Changes to a nanobody modelled against a PqqD family protein

The target is a PqqD family protein from Bdellovibrionota, and the sequence used here may be just one domain of it. The site of interest spans a few beta strands and the helices beside them. The binder is a 122-residue nanobody, numbered sequentially along its chain rather than by an antibody convention. Every structure and binding outcome here is a computed prediction, and none has been measured.

The target sequence is MNPKIKSNISWQRIEDEVLIMDTAYQKKAHSLNSTASFIWEHCNGTNSIEDIAKLLSDNYETNLAESTEDVKEVINQLKSFDLLESF

The starting nanobody is QVQLVESGGGSAQPGGSLRLSCAVSGSLDNLDSVGWFRQAPGKQRELVARIYARDGDTNYADSVKGRFTISRDNGWNTVYLQSNSLKPEDSAVYYCNVIEAFAGGMIKVSYWGQGTQVTVSS

Predicted structure:
């Protein structure tokens, strides 16, 4: 329930966006917009999806229900890319 | 996984034409766009042309407008760059670039091909 970035993932924030380098495929990269970057950086193993959604809605002054759906969608996608620890 | 294979590069005379192809395989349910970039020795890679899957809109570098045309087949299995009125300045390695969009566009995944050399004699 508390998503956590895998420790072996190479990534860097450039301005307001995160770039994740795929070490298995040198010709493939993930780019996260500002919303997804915020979500990514809060995947530290201590925040629930609900915690991240509230932080997102507060920080971006957005609707909590919409923020919850964005967080779920991003987390599910990051999980499918094998970028998060099992939880 | 998306896989890309460029072809169609080669040598041309000034004023000549080449048709570059990018064969795209893998799931395309999340395709955002396909583009062509080029890189000449000692220069940074630059966008040449891009076509968007959503609406078929296109974007061209000023240096190629009116001379180059990006297109695709109906299934997006092949994306083309028709390169007319070639100049020595067009000499470069040309790269196909595929972008997939996920989570409503909040996450994008970028793939690059190996490149195909275009050489326009001076």
């Amino acid at each position: 329930m508390n998503p956590k970035i895998k420790s072996n993932i190479s990534w860097q924030r450039i301005e307001d966006e995160v770039l994740i380098m795929d070490t298995a495929y040198q010709k493939k990269a993930h780019s996260l917009n500002s919303t997804a970057s915020f979500i990514w950086e809060h995947c530290n193993g201590t925040n629930s999806i609900e915690d991240i959604a509230k932080l997102l809605s507060d920080n971006y002054e957005t609707n909590l229900a919409e923020s919850t759906e964005d967080v779920k969608e991003v987390i599910n996608q990051l999980k499918s890319f094998d970028l998060l620890e099992s939880f | 996984q998306v896989q890309l294979v460029e072809s169609g590069g080669g040598s041309a005379q000034p004023g000549g034409s080449l048709r570059l192809s990018c064969a795209v395989s893998g799931s395309l349910d999340n395709l955002d766009s396909v583009g062509w970039f080029r890189q000449a020795p000692g220069k940074q890679r630059e966008l040449v042309a891009r076509i968007y899957a959503r609406d078929g809109d296109t974007n061209y570098a000023d240096s190629v407008k009116g001379r180059f045309t990006i297109s695709r087949d109906n299934g997006w299995n092949t994306v083309y760059l028709q390169s007319n009125s070639l100049k020595p300045e067009d000499s470069a390695v040309y790269y196909c670039n595929v972008i997939e969009a996920f989570a409503g566009g909040m996450i994008k995944v970028s793939y690059w091909g190996q490149g195909t050399q275009v050489t326009v004699s001076s």

In the starting model, the binder's CDR3 loop lies along a target strand, and its residues 106, 108, 110 and 112 form backbone hydrogen bonds with target Asn33, Ser31, Ala29 and Lys27, respectively. Each mutant is compared with the parent sequence, meaning the best design up to that point.

The first mutant is G105I/I107H, both changes in CDR3. Binder Gly105 only grazes target Asn33, while Ile107 packs against target Leu32, Val74, Gln77 and Leu78. Compared with the parent sequence, the pair produces looser predicted binding. His107 now hydrogen bonds to target Glu17 and the Ser31 backbone, and Ile105 takes over the contacts with Gln77 and Leu78. The loop seems to slip along the strand, perhaps because histidine suits that largely nonpolar patch poorly, though either change could be responsible.

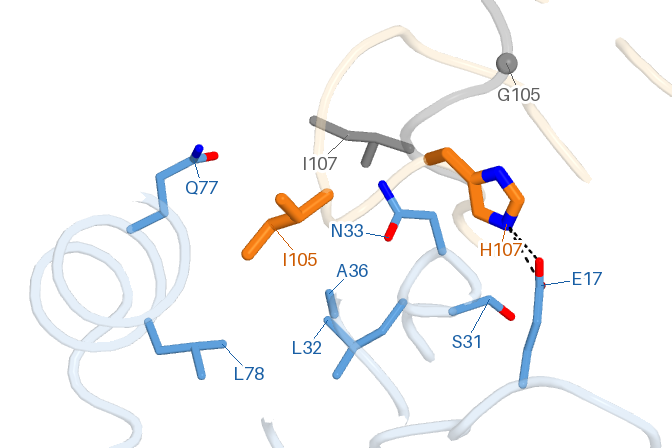
G105I/I107H near target Glu17, Ser31, Gln77 and Leu78, with the old binder laid onto the new pose, old side chains gray, new ones orange and target residues blue. Throughout, dashed lines are the polar contacts of just the one model drawn; the text goes by what most predictions agree on, which may be fewer bonds.

K108R changes a CDR3 lysine whose backbone pairs with target Ser31. All told, this mutant is predicted to bind much more weakly. It yields no reliable pose, so there are no contacts to explain the loss. Arginine keeps the charge, which leaves its larger, flatter tip as a possible cause.

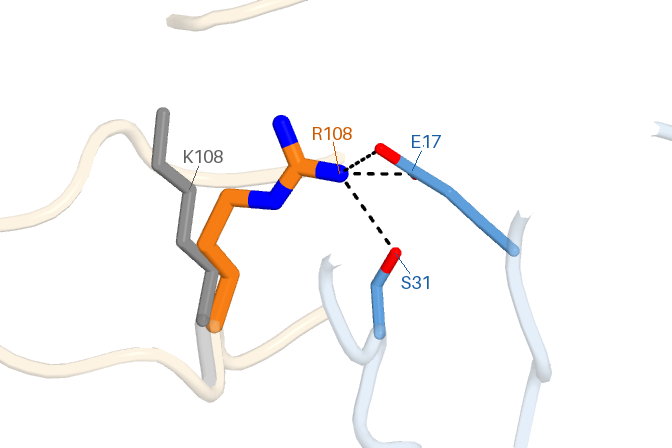
K108R with target Glu17 and Ser31.

M106L/K108Y changes that same lysine along with binder Met106, which pairs with the backbone of target Asn33 and packs against Asn33, Thr35, Asp70 and Val74. Predicted affinity after these changes stands below that of the parent sequence. Both new residues keep the old contacts, so the reason is not evident. Branched leucine may fit less snugly than flexible methionine, or tyrosine may be too bulky.

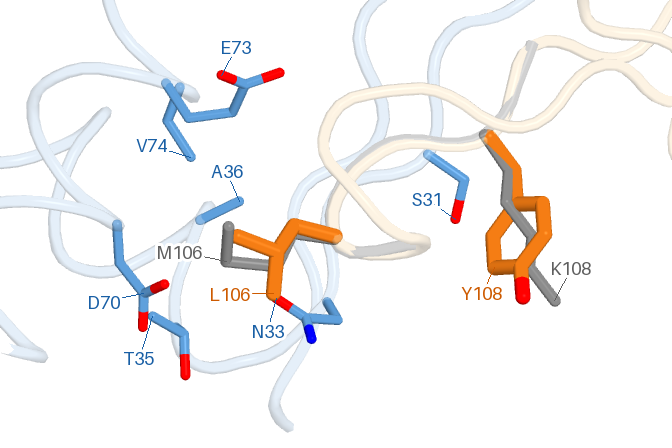
M106L/K108Y with target Ser31, Asn33, Thr35, Asp70 and Val74.

In D55N/S110G, CDR2 residue Asp55 has no lasting contact with the target, and CDR3 residue Ser110 pairs with the backbone of target Ala29. Together the changes produce tighter modelled binding, and this mutant becomes the parent sequence. Asn55 stays clear of the target and Gly110 keeps the backbone bond, but the nanobody shifts. Its framework Phe37 now meets target Met21, and its Gln44 hydrogen bonds to target Ser10. Meanwhile, binder Phe102 and Ala103 leave the helix bearing target Glu73, Gln77 and Phe81. Removing the side chain at 110 plausibly lets the framework settle closer, although Asn55 may contribute too.

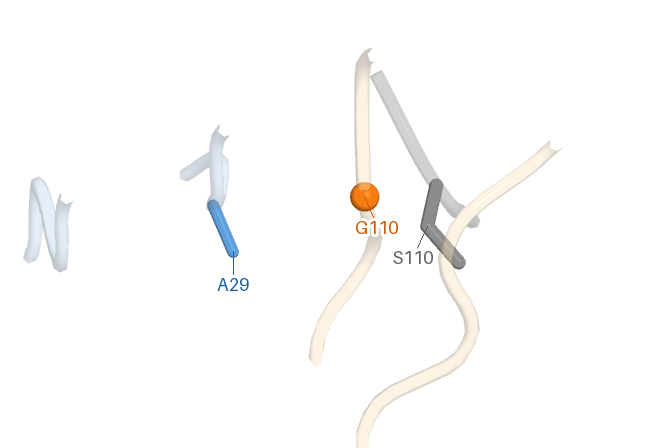
S110G with target Ala29.

N59S shortens a CDR2 side chain that rests on target Ile14. The mutant is expected to bind more weakly than the parent sequence. Ser59 makes no consistent contact, probably because it cannot reach the isoleucine.

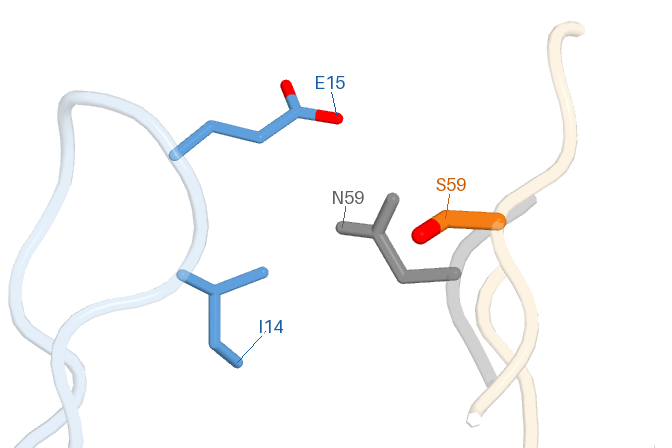
N59S with target Ile14 and Glu15.

K108N returns to the binder lysine, which in the current pose packs against target Ser31 and uses its backbone to hydrogen bond with His30 and Ser31. Computed affinity stands above that of the parent sequence, so the change is carried forward. Asn108 keeps the backbone bonds and adds a hydrogen bond to Ser31. A short amide seems a better partner for this small polar residue than lysine, or than the arginine and tyrosine tried in the earlier parent.

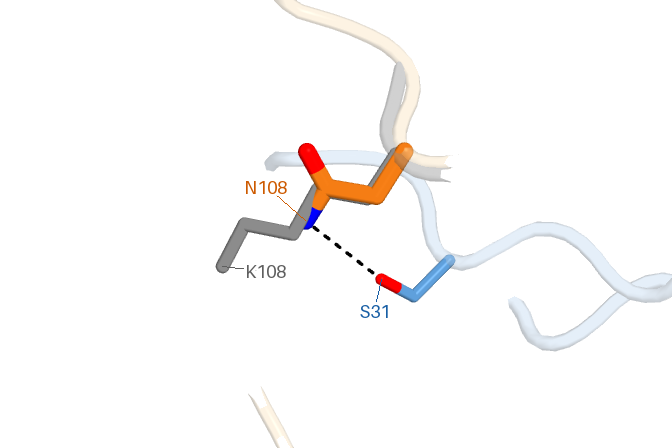
K108N with target Ser31.

Y52F/G110R removes the hydroxyl from CDR2 Tyr52, which hydrogen bonds to target Glu17, and adds a long side chain at Gly110, the backbone partner of target Ala29. The result is far looser predicted binding. Phe52 loses hold of the target. Arg110 keeps the backbone bond, but the pose shifts: binder Phe37, Gln44 and Arg45 leave target Met21, Ser10 and Thr23, while Phe102 and Ala103 return to the helix. Both the missing hydroxyl and crowding at 110 may count.

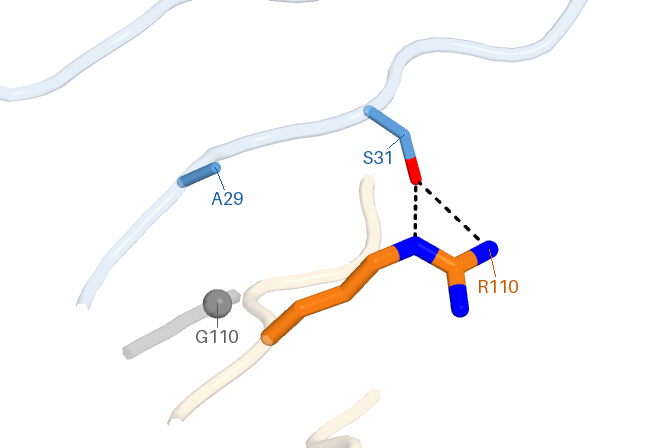
G110R with target Ala29 and Ser31.

G110L alters only that glycine opposite target Ala29. Overall, the mutant is predicted to bind much more weakly. Leu110 packs against target Ala29, His30 and Ser31, yet the pose shifts and the same framework contacts disappear. With this position isolated, a side chain here looks like a wedge, gaining local contacts while holding the nanobody's body away.

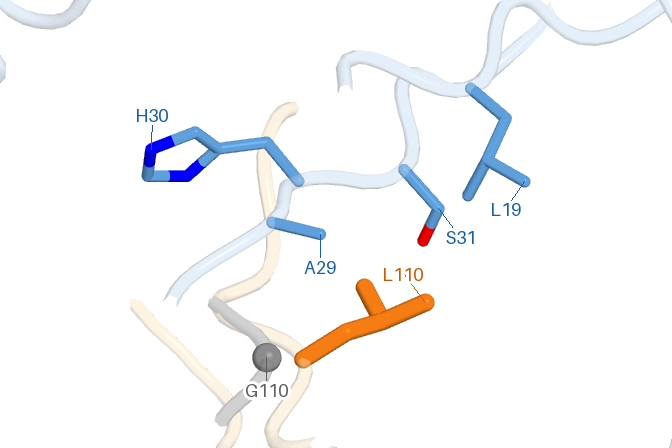
G110L with target Leu19, Ala29, His30 and Ser31.

R50K/G110I combines another replacement of the glycine facing Ala29 with a change at CDR2 Arg50, which forms a salt bridge with target Glu17 and packs on Leu19. Modelled affinity falls below that of the parent sequence. Lys50 finds no stable partner, and although Ile110 retains the backbone bond, the framework again lifts off. This fits the wedge idea, but the lost salt bridge may also matter.

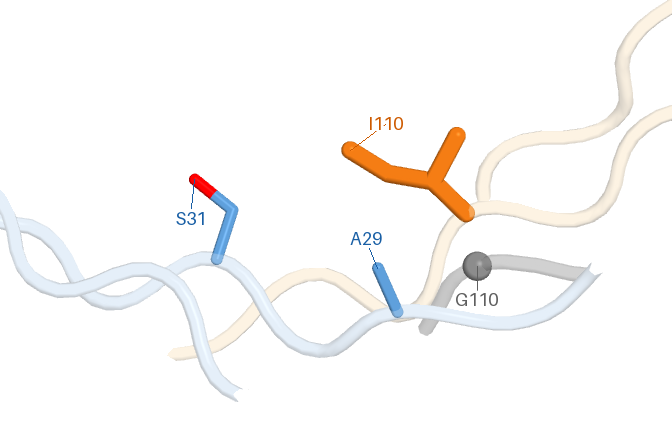
G110I with target Ala29 and Ser31.

I107R replaces the CDR3 isoleucine now nestled among target His30, Leu32, Gln77, Leu78 and Phe81. It produces much looser predicted binding. Arg107 hydrogen bonds to His30 and still touches Leu32 and Phe81, but loses Gln77 and Leu78. Neighbouring Asn108 also loses hydrogen bonds to target His30 and Ser31. Placing a charge in this mostly hydrophobic pocket is probably costly, and the histidine mutant is consistent with a preference for nonpolar residues here.

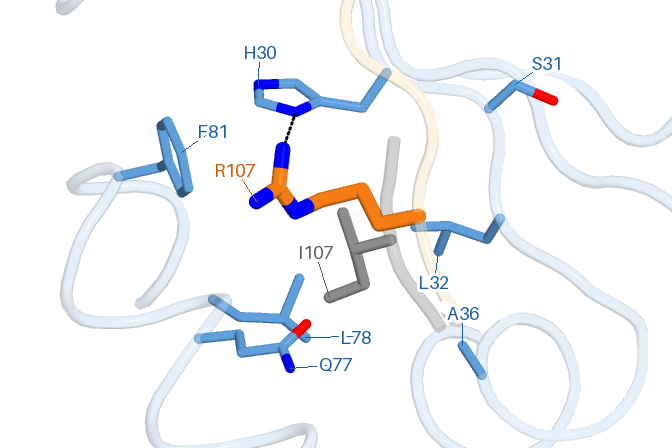
I107R with target His30, Leu32, Gln77, Leu78 and Phe81.

N97V/V109W changes binder Asn97, which just brushes target Ala29, and Val109, which packs against target Lys28, His30 and Phe81. Taken together, they are expected to weaken binding greatly. Val97 remains marginal, and Trp109 keeps His30 and Phe81 but loses Lys28. Binder Arg50 and Trp112 gain hydrogen bonds, while Gln44 and Arg45 lose their packing. Tryptophan may be too large for the valine's place, though its effect cannot be separated from that of N97V.

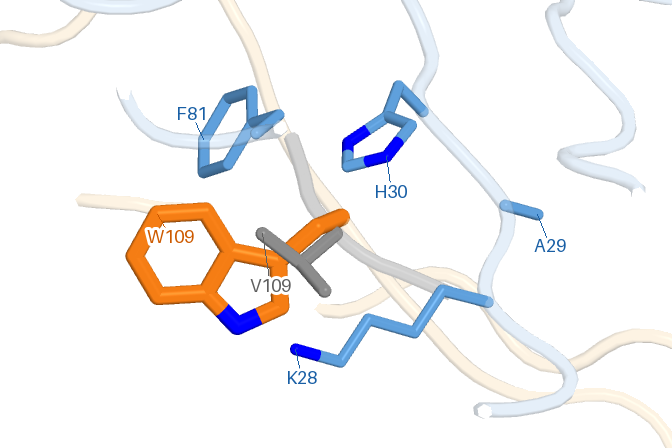
V109W with target Lys28, Ala29, His30 and Phe81.

R50P/G110L alters the arginine paired with target Glu17 and the glycine paired with Ala29. Predicted affinity stands below that of the parent sequence. Pro50 has no regular contact, Leu110 keeps its backbone bond, and the framework contacts give way as CDR3 returns to the helix. Crowding at 110 is again a likely cause, but the contacts do not explain why the loss is milder than with G110L alone.

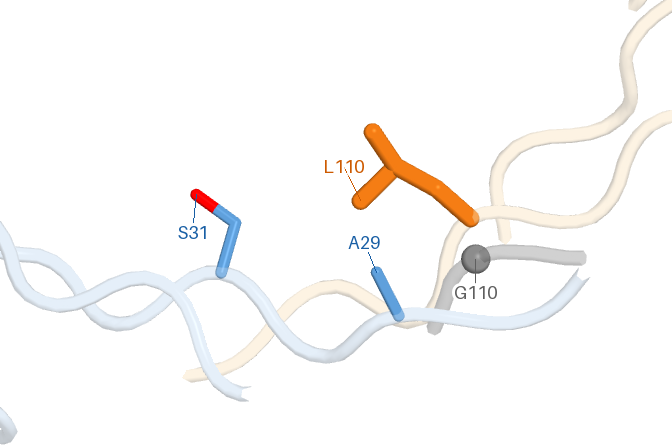
G110L with target Ala29 and Ser31.

E100L replaces a CDR3 glutamate that makes no sustained contact with the target. Predicted binding is about equivalent, and the parent sequence stays. Leu100 is equally uninvolved, and contacts elsewhere change only a little. Swapping charge for a nonpolar group seems to matter little at a position away from the target.

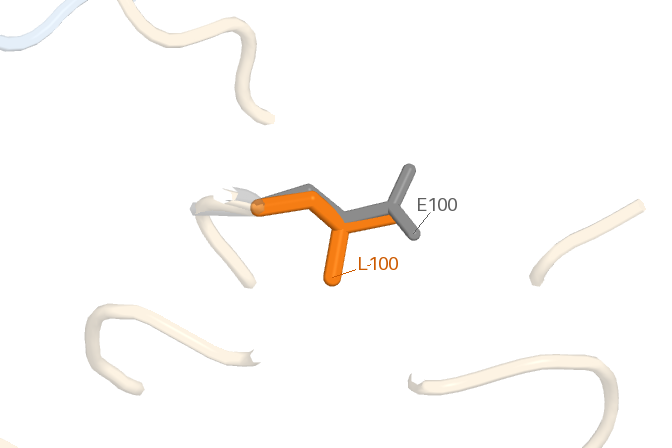
E100L, with no target residue near enough to be drawn.

M106L/G110S changes the binder methionine lying against target Asn33, Thr35, Glu73 and Val74, and restores serine in place of the glycine opposite Ala29. All told, the mutant is predicted to bind far more weakly. No dependable pose emerges, so contacts offer no explanation. Both mutants containing Leu106 fare poorly, but each carries another change, so leucine cannot be singled out.

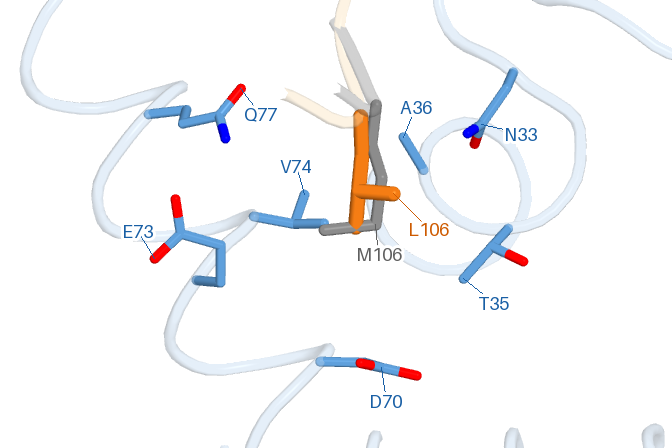
M106L with target Asn33, Thr35, Glu73 and Val74.

R50K/I99M changes the arginine that meets target Glu17 and Leu19, along with CDR3 Ile99, which rests on target Ser31. Computed affinity stands roughly level with that of the parent sequence, which is retained. Lys50 only skims Ile14 and Ser31, and binder Tyr52 and Asn108 lose hydrogen bonds, but Met99 spreads across target Leu19, Ala29, His30 and Ser31. The broader packing may offset those losses. Either way, the salt bridge appears dispensable in this combination.

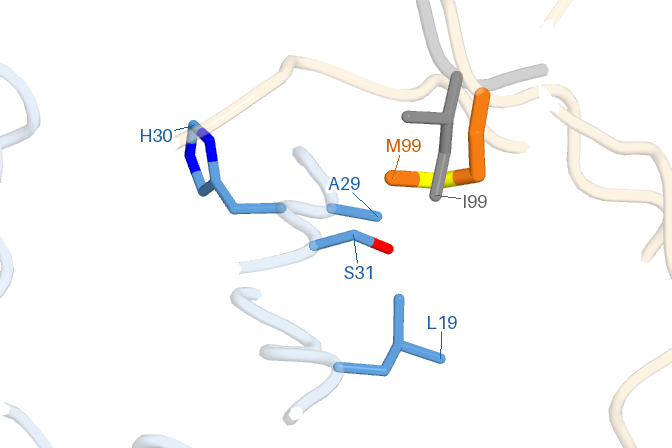
I99M with target Leu19, Ala29, His30 and Ser31.

R50Q/I99E changes the same residues, the partners of target Glu17 and Ser31. Against the parent sequence, it produces far looser modelled binding. Neither new residue keeps a contact, and the framework comes away even though Gly110 is present. Removing a positive charge and adding a negative one may repel target Glu17, and glutamate is probably a poor substitute for nonpolar packing at 99.

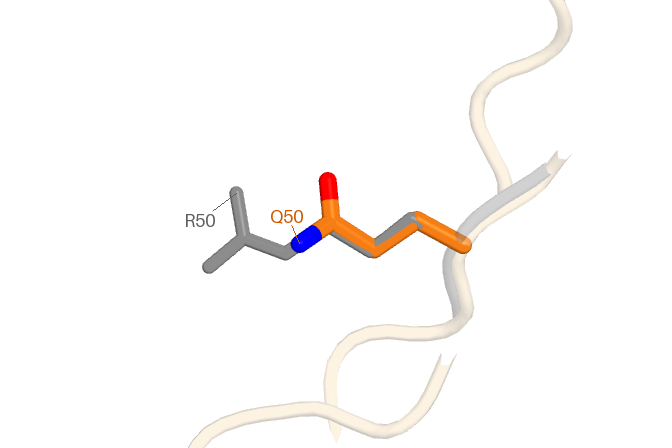
R50Q with the old binder laid onto the new pose and no target residue near enough to be drawn.

G105R adds a long, charged side chain at the CDR3 glycine that lightly touches target Asn33. The mutant is predicted to bind more strongly and becomes the parent sequence. Arg105 itself still only grazes Asn33, while binder Met106 gains packing on target Asp70 and Trp112 loses a hydrogen bond to the Lys28 backbone. These contacts do not clearly explain the gain. Arginine might steady the loop, or be drawn from a distance toward acidic Asp70 and Glu73.

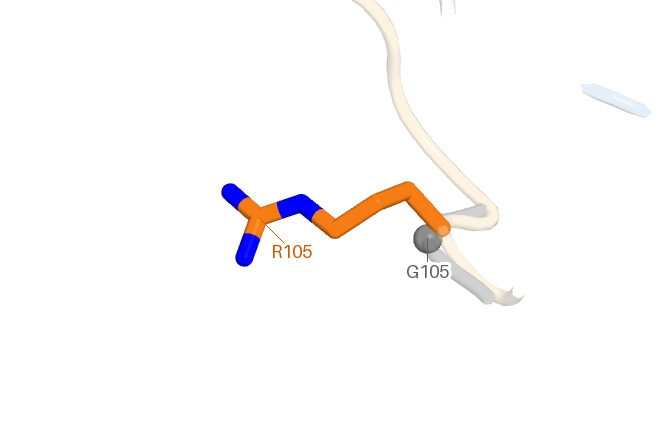
G105R, with no target residue close enough to be shown.

The best design overall is therefore D55N/G105R/K108N/S110G. It is predicted to bind far better than the starting nanobody, with a confidently modelled interface.

Its sequence is QVQLVESGGGSAQPGGSLRLSCAVSGSLDNLDSVGWFRQAPGKQRELVARIYARNGDTNYADSVKGRFTISRDNGWNTVYLQSNSLKPEDSAVYYCNVIEAFAGRMINVGYWGQGTQVTVSS

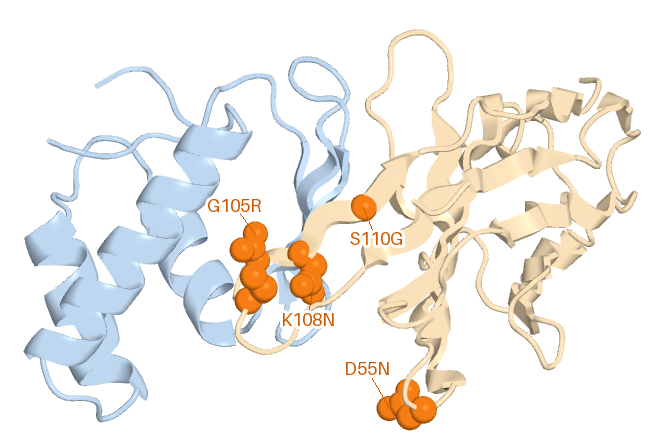
The whole final complex, with the target pale blue, the binder pale orange and side chains that differ from the start as orange spheres.

For this target, the predictions favor a CDR3 that pairs backbone to backbone with target Ala29, Ser31 and Asn33. On one side of that binder strand, they favor nonpolar residues that fit without crowding: Ile107 in the pocket around target Leu32, Leu78 and Phe81, and Val109 against Lys28, His30 and Phe81. Binder Met106 covers Thr35 and the helix around Val74. Position 108 does best with a short polar side chain that can hydrogen bond to Ser31, and position 110 with glycine. Arginine is favored at 105, for reasons that remain uncertain.

The predictions also favor a pose in which framework Phe37, Gln44, Arg45, Leu47 and Trp112 lie against the target's strands and nearby loops. Supporting it are Asn59 on target Ile14, a nonpolar residue at 99 against Ser31, and Arg50 paired with Glu17, although Lys50 with Met99 does about as well. They argue against a side chain at 110, a charge at 107, arginine at 108 and shortening Asn59 to serine. On the weaker evidence of paired changes, they also disfavor leucine at 106, tryptophan at 109 and an acid at 99.